The target was a bacterial protein containing an ArsR-type helix-turn-helix domain. The site ran across several helices and a loop between them, with part of a strand at its edge.

Target sequence: MSDKIFEALASSPRRQILAYLSEQELPAGDIAARFAMSAPSISRHLSVLENAGLITGERRGQYVVYRLNPDNLVNTLSQFAMTVCPVAGPLKRESKAAKKAKGV

Starting antibody Fv: VH: QVQLVQSGAEVKKPGASVKVSCKASGYTSTDAIIHWVRQAPGQGLEWMGYINMYDGETSYHQNFKDRVTMTRDTSISTAYMELSRLRSDDTAVYYCARRIYNELNGNEEAIWGQGTTVTVSS VL: DIVMSQSPSSLSASVGDRVTITCKSSQSDGPDPDDEIYVAWYQQKPGKSPKLLIYWTDTLASGVPDRFSGSGSGTDFTLTISSLQPEDFATYYCQQEDFPWTFGQGTKLEIK

Here is the predicted structure of the unmutated complex.
Amino acid sequence: MSDKIFEALASSPRRQILAYLSEQELPAGDIAARFAMSAPSISRHLSVLENAGLITGERRGQYVVYRLNPDNLVNTLSQFAMTVCPVAGPLKRESKAAKKAKGV
Amino acid sequence: QVQLVQSGAEVKKPGASVKVSCKASGYTSTDAIIHWVRQAPGQGLEWMGYINMYDGETSYHQNFKDRVTMTRDTSISTAYMELSRLRSDDTAVYYCARRIYNELNGNEEAIWGQGTTVTVSS
Amino acid sequence: DIVMSQSPSSLSASVGDRVTITCKSSQSDGPDPDDEIYVAWYQQKPGKSPKLLIYWTDTLASGVPDRFSGSGSGTDFTLTISSLQPEDFATYYCQQEDFPWTFGQGTKLEIK
């Protein structure tokens, strides 16, 4: 379990950045425009998210465009849920079975 | 290039409401925080709150929370600030403002509207 | 809210003087405890909107003469005008740049 991912999620601005990036890729300037905080503060939050593997910056011409990287987040949160709530696994399996039964 | 153009001056009676508009022009992206700041005659700058033009989320300073409403119309790139139950000490110039970070040169700008004078008198 | 205490409230100086205006913040961390305080400085002339001079504490805004400079860290922040010019008489405000915005009460600079 990655401590960096949980530390990155422990910040309201960082969770909001992830929510914005779940809808579309954005350059840093467009992300910063959506917050009432200084650009250096936003840049630091982006760095924390990128170091945790939750977002990726990609150069496109003169811009760096950020996108969400959901794999690390989903894997970490699912593994944590399975660890502290063992019942969650059987409930997921039961839900899949219920969907197939309806298709009949 | 980017400009914030506000509605014209208003004269109001105590107890009335005023709605000030702030239209963004010169740049196509309006997905930004718009701040509202007022300045009474001979006084300093007083932050009132903001609206997020992307999702309409608002945050108001405690001093205005029960009297101010900020809204937006994204189709015309316009923010609105409405102040109700006006008092004579609400006489001020009302500004909208935003920040622009230019990632190409690393610079930041502050864009302020020209201000809207609201006079509250009986 | 982070209170910005600005001083002096007014001052008079002559053309060519070095002028320093100070702001003190009520805390050393920003509204996010992971952040430092970032301060902007504005110039405002009568009947005009504020004009940004300095942002991120020490970065000179585009088009602003280099006689203006900003510095500071922790709770102590300054705006310096190295050689005062006639066009510099105005009121100056410091601002804490993160949400919520808070402004110093202003310094009226008069030129003799």
């Amino acid at each position: 379990m990655s401590d960096k991912i949980f530390e990155a999620l422990a910040s309201s601005p960082r969770r909001q950045i992830l929510a914005y990036l779940s809808e579309q890729e954005l350059p840093a300037g467009d992300i910063a425009a959506r917050f009432a905080m200084s650009a250096p503060s936003i840049s630091r939050h982006l760095s924390v998210l990128e170091n945790a593997g939750l977002i990726t910056g990609e150069r496109r011409g003169q811009y760096v465009v950020y996108r969400l990287n959901p794999d690390n987040l989903v894997n970490t949160l699912s593994q944590f849920a399975m660890t502290v709530c063992p019942v969650a696994g059987p409930l997921k399996r039961e839900s899949k079975a219920a969907k197939k039964a309806k298709g009949v | 290039q980017v400009q914030l153009v506000q509605s014209g001056a208003e004269v109001k009676k105590p107890g009335a409401s005023v709605k000030v508009s702030c239209k963004a022009s010169g740049y196509t992206s309006t997905d930004a925080i718009i701040h509202w700041v007022r300045q009474a005659p001979g006084q300093g700058l007083e932050w009132m709150g903001y609206i997020n033009m992307y999702d309409g989320e608002t945050s108001y300073h405690q001093n205005f929370k029960d009297r101010v409403t900020m809204t937006r119309d994204t189709s015309i790139s316009t923010a609105y600030m409405e102040l109700s139950r006006l008092r004579s000490d609400d006489t001020a110039v009302y500004y909208c403002a935003r920040r622009i970070y230019n990632e190409l040169n690393g610079n930041e700008e502050a864009i302020w509207g020209q201000g809207t004078t609201v006079t509250v008198s009986s | 809210d982070i209170v910005m205490s600005q001083s002096p409230s007014s001052l008079s100086a002559s053309v060519g003087d070095r002028v320093t205006i100070t702001c003190k913040s009520s805390q050393s961390d920003g509204p996010d405890p992971d952040d430092e305080i970032y301060v902007a400085w504005y110039q405002q002339k009568p009947g005009k909107s504020p004009k940004l001079l300095i942002y991120w504490t020490d970065t000179l805004a585009s088009g602003v003469p280099d006689r203006f400079s900003g510095s500071g860290s922790g709770t102590d922040f300054t705006l310096t005008i190295s050689s005062l010019q006639p066009e510099d008489f105005a009121t100056y405000y410091c601002q804490q740049e993160d949400f919520p915005w808070t402004f110093g009460q202003g310094t009226k600079l008069e030129i003799k």

Every contact and outcome here came from computed structures, and nothing was measured. Numbering is sequential along each chain. Binder residues are marked VH or VL, and unmarked residues belong to the target. Each mutant was made from the best design so far, the incumbent, and compared with it.

The first mutant combined VH p.Asp31Asn in CDR-H1 with VH p.Tyr54Trp in CDR-H2. The aspartate had formed a salt bridge with Arg34, while the tyrosine lay against Tyr20 and Arg34 and hydrogen-bonded to Glu23. The pair ranked far worse and was dropped. The complex could not be modelled with confidence, and either the lost charge or the larger ring may have been responsible.

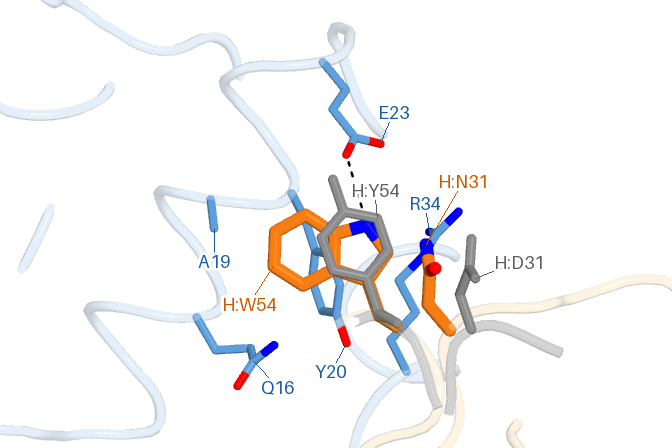
VH p.Tyr54Trp and VH p.Asp31Asn are shown with Tyr20, Glu23 and Arg34, the old binder overlaid on the new pose, with old side chains gray, new ones orange and target residues blue. These views use one predicted model apiece and draw its polar contacts as dashes; the description keeps to bonds found in a majority of the models.

VH p.Asp31Pro came with VH p.Ile33Met, both in CDR-H1. Near the aspartate's salt bridge, the isoleucine had rested on Arg34, Phe35 and Ala36 and shared a backbone hydrogen bond with Ala33. These swaps were predicted to weaken binding greatly, and no reliable pose emerged. Proline restricts the backbone and methionine is longer and more flexible than isoleucine, so either could have unsettled the loop.

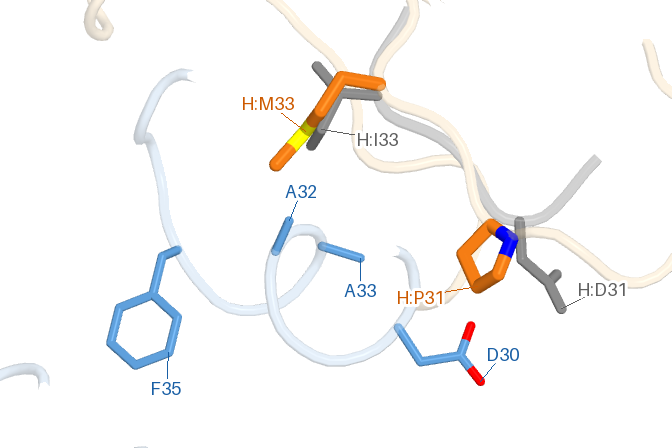
VH p.Ile33Met and VH p.Asp31Pro appear with Asp30, Ala32, Ala33 and Phe35, the old binder overlaid on the new pose.

Next, VH p.Asp55Ala replaced a CDR-H2 residue that grazed Tyr20, and VH p.Glu103Met replaced a CDR-H3 residue that touched Tyr63 and hydrogen-bonded to the Ala28 backbone. The mutant was far inferior by the score, and its placement was uncertain. Methionine cannot reproduce a carboxylate's hydrogen bonding, a plausible cause, although the alanine may also have contributed.

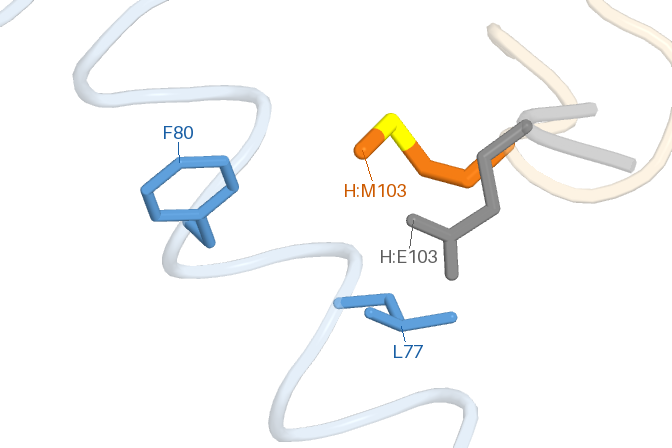
VH p.Glu103Met is drawn with Leu77 and Phe80, the old binder superimposed on the new pose.

VH p.Tyr54Gln changed only the tyrosine that met Tyr20, Glu23 and Arg34. It ranked far worse than the starting design and yielded no trustworthy pose. Glutamine can still form hydrogen bonds, so the missing feature was probably the flat aromatic surface against Tyr20 and Arg34.

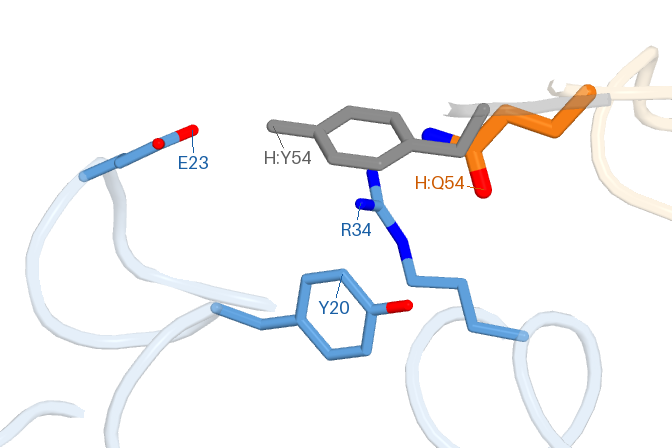
VH p.Tyr54Gln is shown with Tyr20, Glu23 and Arg34.

VH p.Ile33Val shortened the side chain resting on Arg34, Phe35 and Ala36. The swap was predicted to strengthen binding, and this mutant became the incumbent. Valine kept the same packing partners and the backbone bond to Ala33. The contacts did not explain the gain, though a smaller beta-branched residue may have fitted more easily.

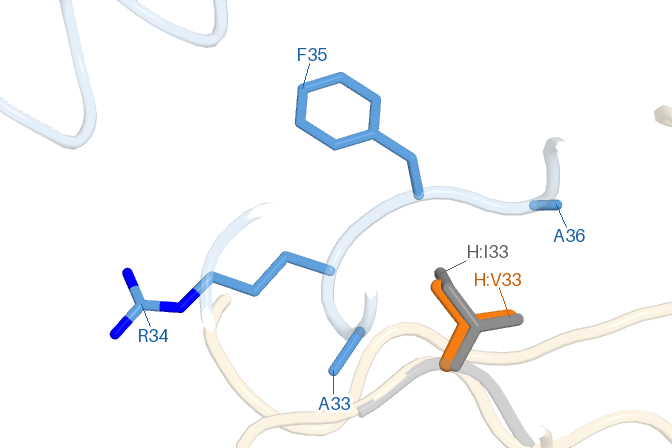
VH p.Ile33Val appears beside Ala33, Arg34, Phe35 and Ala36.

In CDR-L3, VL p.Phe99Leu replaced a residue that leaned on Ala36 and bonded to it backbone to backbone. By the score, the result was far inferior to the incumbent. No dependable pose was available to show why, but leucine's forked side chain may have fitted poorly where a flat ring had been accommodated.

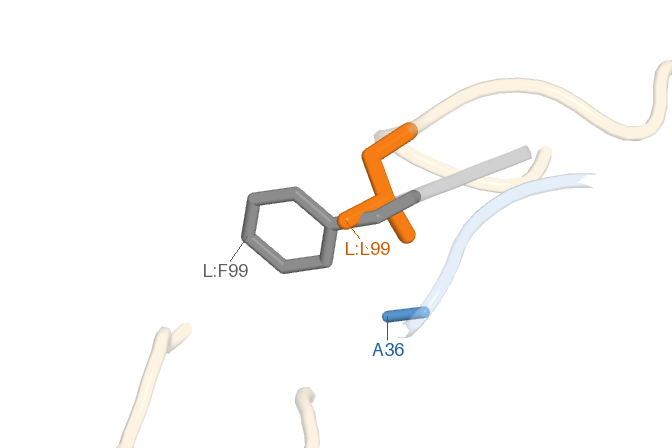
VL p.Phe99Leu is shown with Ala36.

VL p.Phe99Ala reduced that same side chain on Ala36 to a methyl group. This mutant ranked better and took over as the incumbent. Alanine preserved both the packing and the backbone bond, and VH Asp31 gained packing against Arg34. The ring was evidently dispensable, and a methyl group may have let the two backbones meet with less strain.

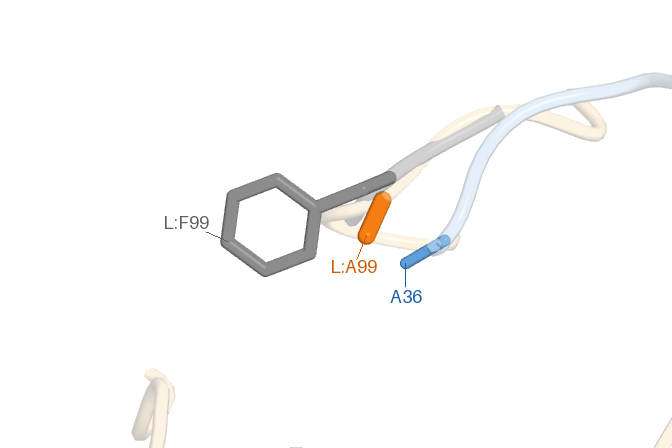
VL p.Phe99Ala is shown with Ala36.

Another aromatic residue touching Ala36, this time from CDR-H2, was exchanged in VH p.Tyr50Val. The ranking hardly moved, so the incumbent stayed. Valine still reached Ala36, while VH Glu103 gained contact with Gly29 and VL Asp35 a hydrogen bond to His45. A modest nonpolar surface appeared sufficient here.

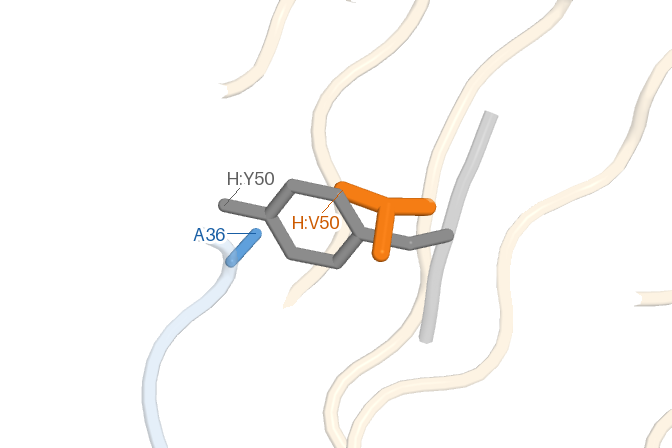
VH p.Tyr50Val is drawn beside Ala36.

VH p.His35Trp was paired with VH p.Glu103Met. The CDR-H1 histidine had lain against Ala36, and in this incumbent the glutamate touched Tyr63 and bonded to the Gly29 backbone. Predicted binding weakened sharply, leaving no confident placement. Tryptophan may have crowded Ala36. The methionine had now featured in two poor mutants, but neither isolated its effect.

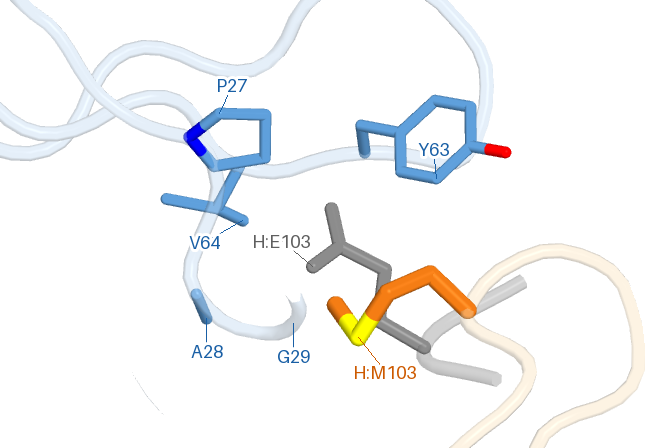
VH p.Glu103Met appears with Pro27, Ala28, Gly29, Tyr63 and Val64.

VH p.Ala32Ser altered a CDR-H1 residue that only brushed Ala33, and the accompanying VL p.Asp35Val altered a CDR-L1 residue then resting on Ser41. Superior by the score, the mutant became the incumbent with both swaps. Serine remained marginal, whereas valine lay against Ser41, Arg44 and His45. New hydrogen bonds joined VH Tyr54 to Arg34 and VH Glu103 to the Val64 backbone. Meanwhile VH Val33 lost its Ala33 bond and Arg34 contact, and VH His35 left Ala36. Broader nonpolar packing along the helix was a plausible source of the gain, but the two swaps were not tested separately.

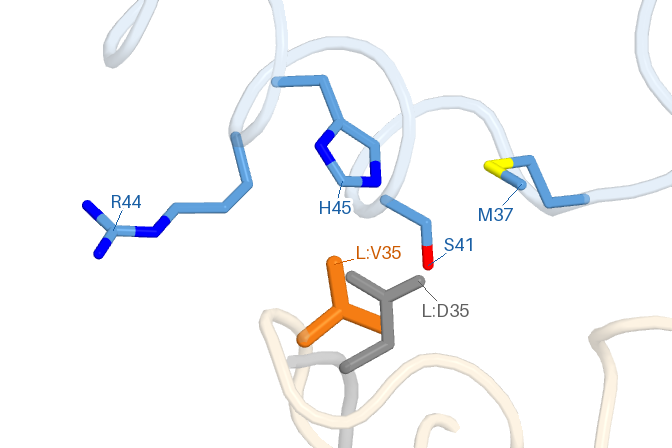
VL p.Asp35Val is shown with Met37, Ser41, Arg44 and His45.

VL p.Asp98Thr replaced the CDR-L3 aspartate that touched Met37 and hydrogen-bonded to Ser41 and to the side chain and backbone of Ser38. It ranked far worse. Threonine merely skimmed Met37 and Ser41, VL Ala99 lost its hold on Ala36, and VL Asp32 lost its bond to His45. Regained VH contacts with Tyr20, Arg34 and Ala36 did not compensate. The carboxylate, well suited to accepting bonds from hydroxyls and backbone amides, probably anchored this side of the interface.

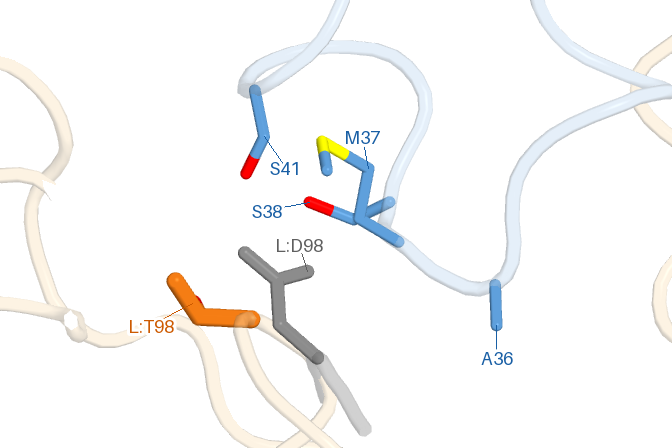
VL p.Asp98Thr is drawn with Ala36, Met37, Ser38 and Ser41.

VH p.Val33Leu enlarged the residue on Phe35 and Ala36, while VH p.Asn105Thr changed a CDR-H3 residue with no consistent target contact. Together they were predicted to weaken binding. Leucine reached Arg34 as well, and threonine found no stable partner. The result fitted a preference for compact valine at VH position 33, though an indirect effect of the threonine remained possible.

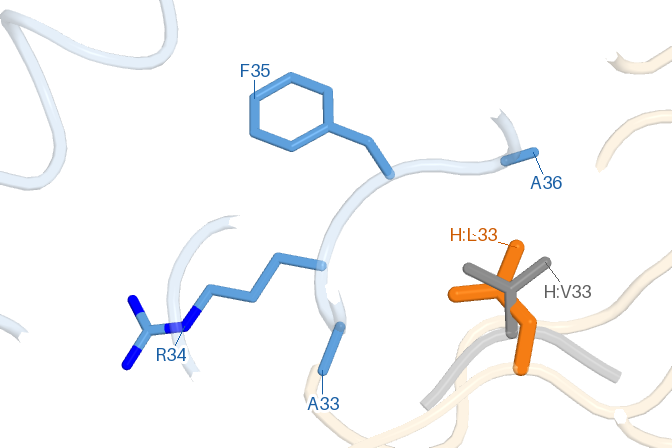
VH p.Val33Leu appears with Ala33, Arg34, Phe35 and Ala36.

The next mutant joined VH p.Tyr50Asp, at the contact with Ala36, to VL p.Val35Leu, at the contact with Ser41, Arg44 and His45. It proved inferior by the score. Leucine kept valine's partners, but aspartate scarcely reached Ala36. VH Asn52 gained a hydrogen bond to Tyr20, and VH Tyr54 lost its bond to Arg34. Putting a charge beside the Ala36 methyl group seemed the likelier cost, although leucine could not be cleared.

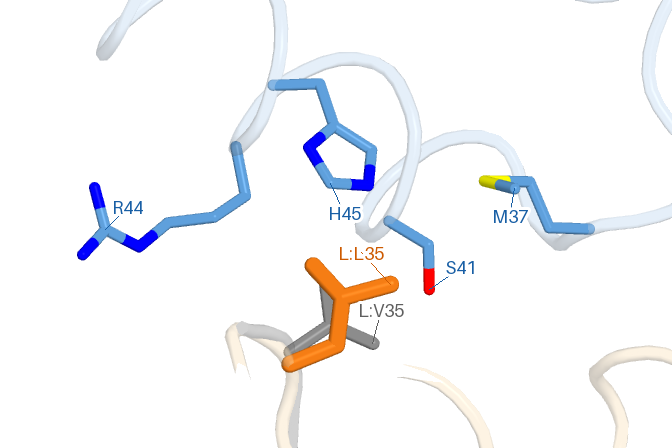
VL p.Val35Leu is shown with Met37, Ser41, Arg44 and His45.

VL p.Ala99Ile added bulk where alanine had touched Ala36 and bonded to its backbone. The mutant ranked far worse than the incumbent. Isoleucine retained the packing, but the backbone bond disappeared, as did a bond from VL Asp98 to Ser38. Since phenylalanine had been tolerated and leucine had not, branched aliphatic shape offered a better explanation than size alone.

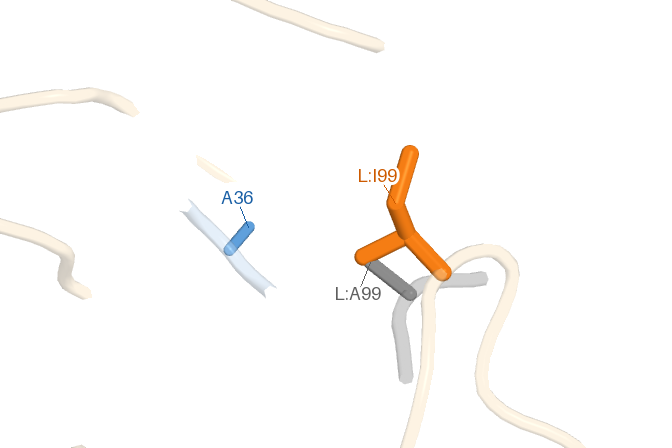
VL p.Ala99Ile is drawn with Ala36.

In CDR-H2, VH p.Asn52Asp exchanged an amide that hydrogen-bonded to the Arg34 backbone for an acid of similar size. This was predicted to weaken binding severely. Aspartate made only glancing contact with Tyr20 and Arg34, and nearby VH Tyr54 lost its Tyr20 packing and Arg34 bond. Asparagine had probably donated a hydrogen bond to a backbone carbonyl, which a charged aspartate cannot do.

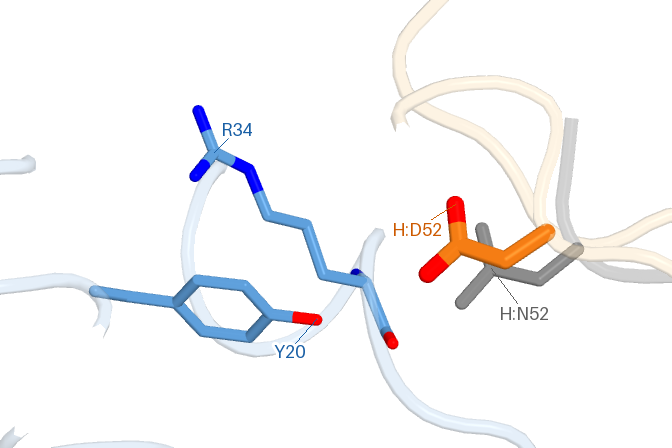
VH p.Asn52Asp appears with Tyr20 and Arg34.

VH p.Glu103Asp and VL p.Asp34Glu changed the lengths of two acids. The glutamate had touched Ala28 and Tyr63 and bonded to the Gly29 and Val64 backbones, and the CDR-L1 aspartate had formed a salt bridge with Arg14. The mutant was about level by the score and was not kept. The salt bridge survived, and VH Asp103 held Gly29 and Tyr63 but gave up Ala28 and Val64 and sat near the like charge of Asp30. Either length seemed workable, unless the two effects had cancelled.

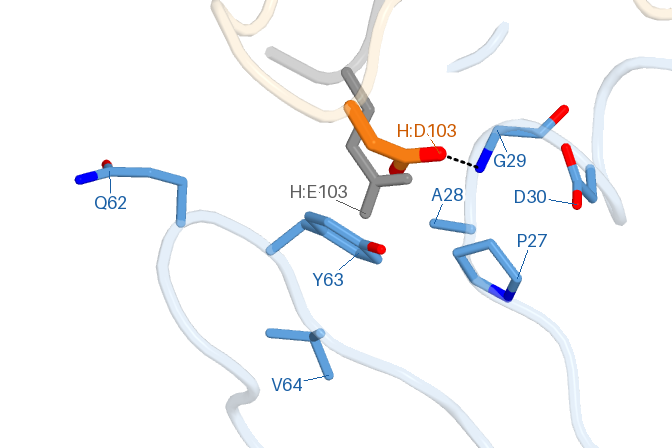
VH p.Glu103Asp is shown with Ala28, Gly29, Asp30, Tyr63 and Val64.

VL p.Glu97Tyr put a ring at a CDR-L3 position that had only grazed Ser38. It ranked worse. Tyrosine made fuller contact with Ser38, so the contacts did not account for the decline. Its bulk or the lost charge may have disturbed the loop carrying VL Asp98.

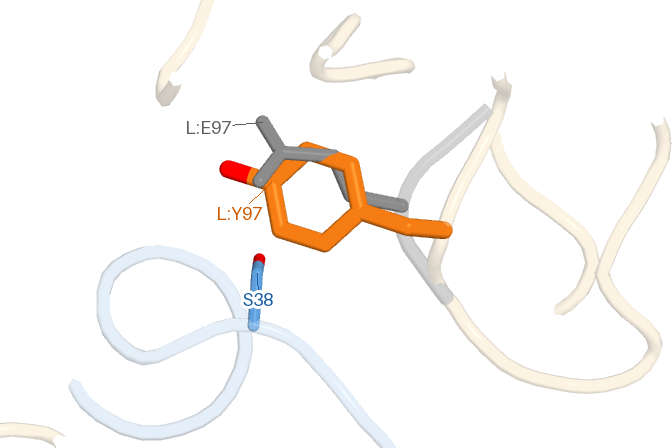
VL p.Glu97Tyr is drawn beside Ser38.

VH p.Asp31Gly removed a side chain that, in this incumbent, no longer bridged to Arg34 and merely brushed Ala33. Predicted binding was essentially unchanged, and the incumbent was retained. Glycine made the same faint contact, suggesting that the aspartate contributed little in this background.

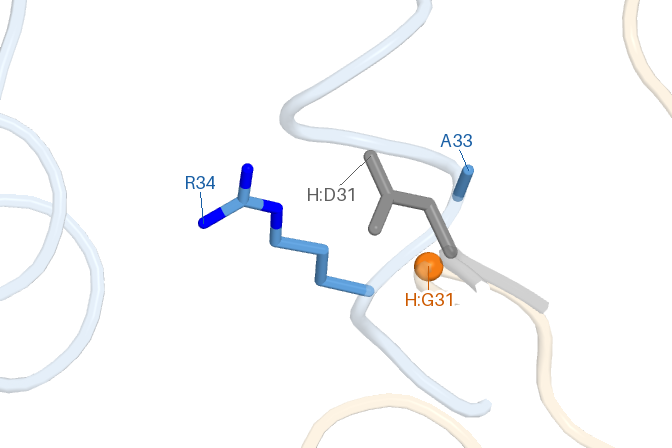
VH p.Asp31Gly appears with Ala33 and Arg34.

The best design overall carried VH p.Ala32Ser, VH p.Ile33Val, VL p.Asp35Val and VL p.Phe99Ala. It ranked far better than the start, and its interface was predicted with confidence.

Final sequence: VH: QVQLVQSGAEVKKPGASVKVSCKASGYTSTDSVIHWVRQAPGQGLEWMGYINMYDGETSYHQNFKDRVTMTRDTSISTAYMELSRLRSDDTAVYYCARRIYNELNGNEEAIWGQGTTVTVSS VL: DIVMSQSPSSLSASVGDRVTITCKSSQSDGPDPDVEIYVAWYQQKPGKSPKLLIYWTDTLASGVPDRFSGSGSGTDFTLTISSLQPEDFATYYCQQEDAPWTFGQGTKLEIK

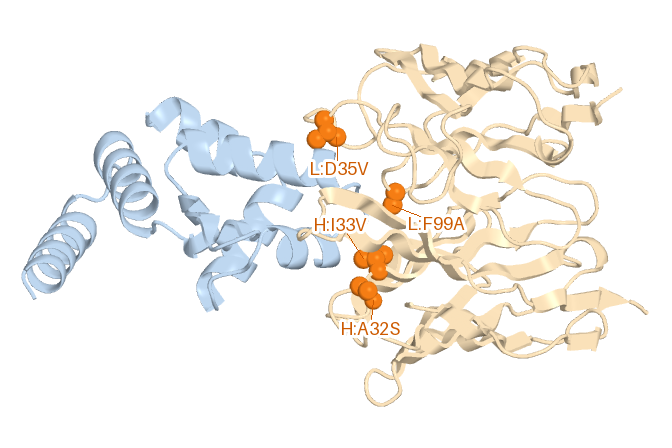
The whole final complex is shown with the target pale blue, the binder pale orange and the side chains that differ from the start as orange spheres.

The predictions favored a binder that fitted closely along Arg34 to Ser41 with precise polar chemistry. That meant a carboxylate at VL position 98 for Ser38 and Ser41, an amide at VH position 52 for the Arg34 backbone, and tyrosine at VH position 54 against Tyr20 and Arg34. Around Ala36 they favored compact nonpolar residues, with valine at VH position 33 and alanine at VL position 99, while VH position 50 accepted tyrosine or valine.

On evidence from paired swaps, they also favored valine at VL position 35 against Ser41, Arg44 and His45, and an acid at VH position 103 near Gly29. Either acid at VL position 34 reached Arg14. VH Tyr101, VL Tyr38 and VL Trp56 covered Ala39 and Pro40, VH Leu104 met Tyr63, and VL Asp32 bonded to His45, but these positions were never varied.

The clearest changes to avoid were leucine or isoleucine at VL position 99, threonine at VL position 98, aspartate at VH position 52 and glutamine at VH position 54, with a smaller penalty for tyrosine at VL position 97. Added bulk sometimes touched more of this target without improving predicted binding.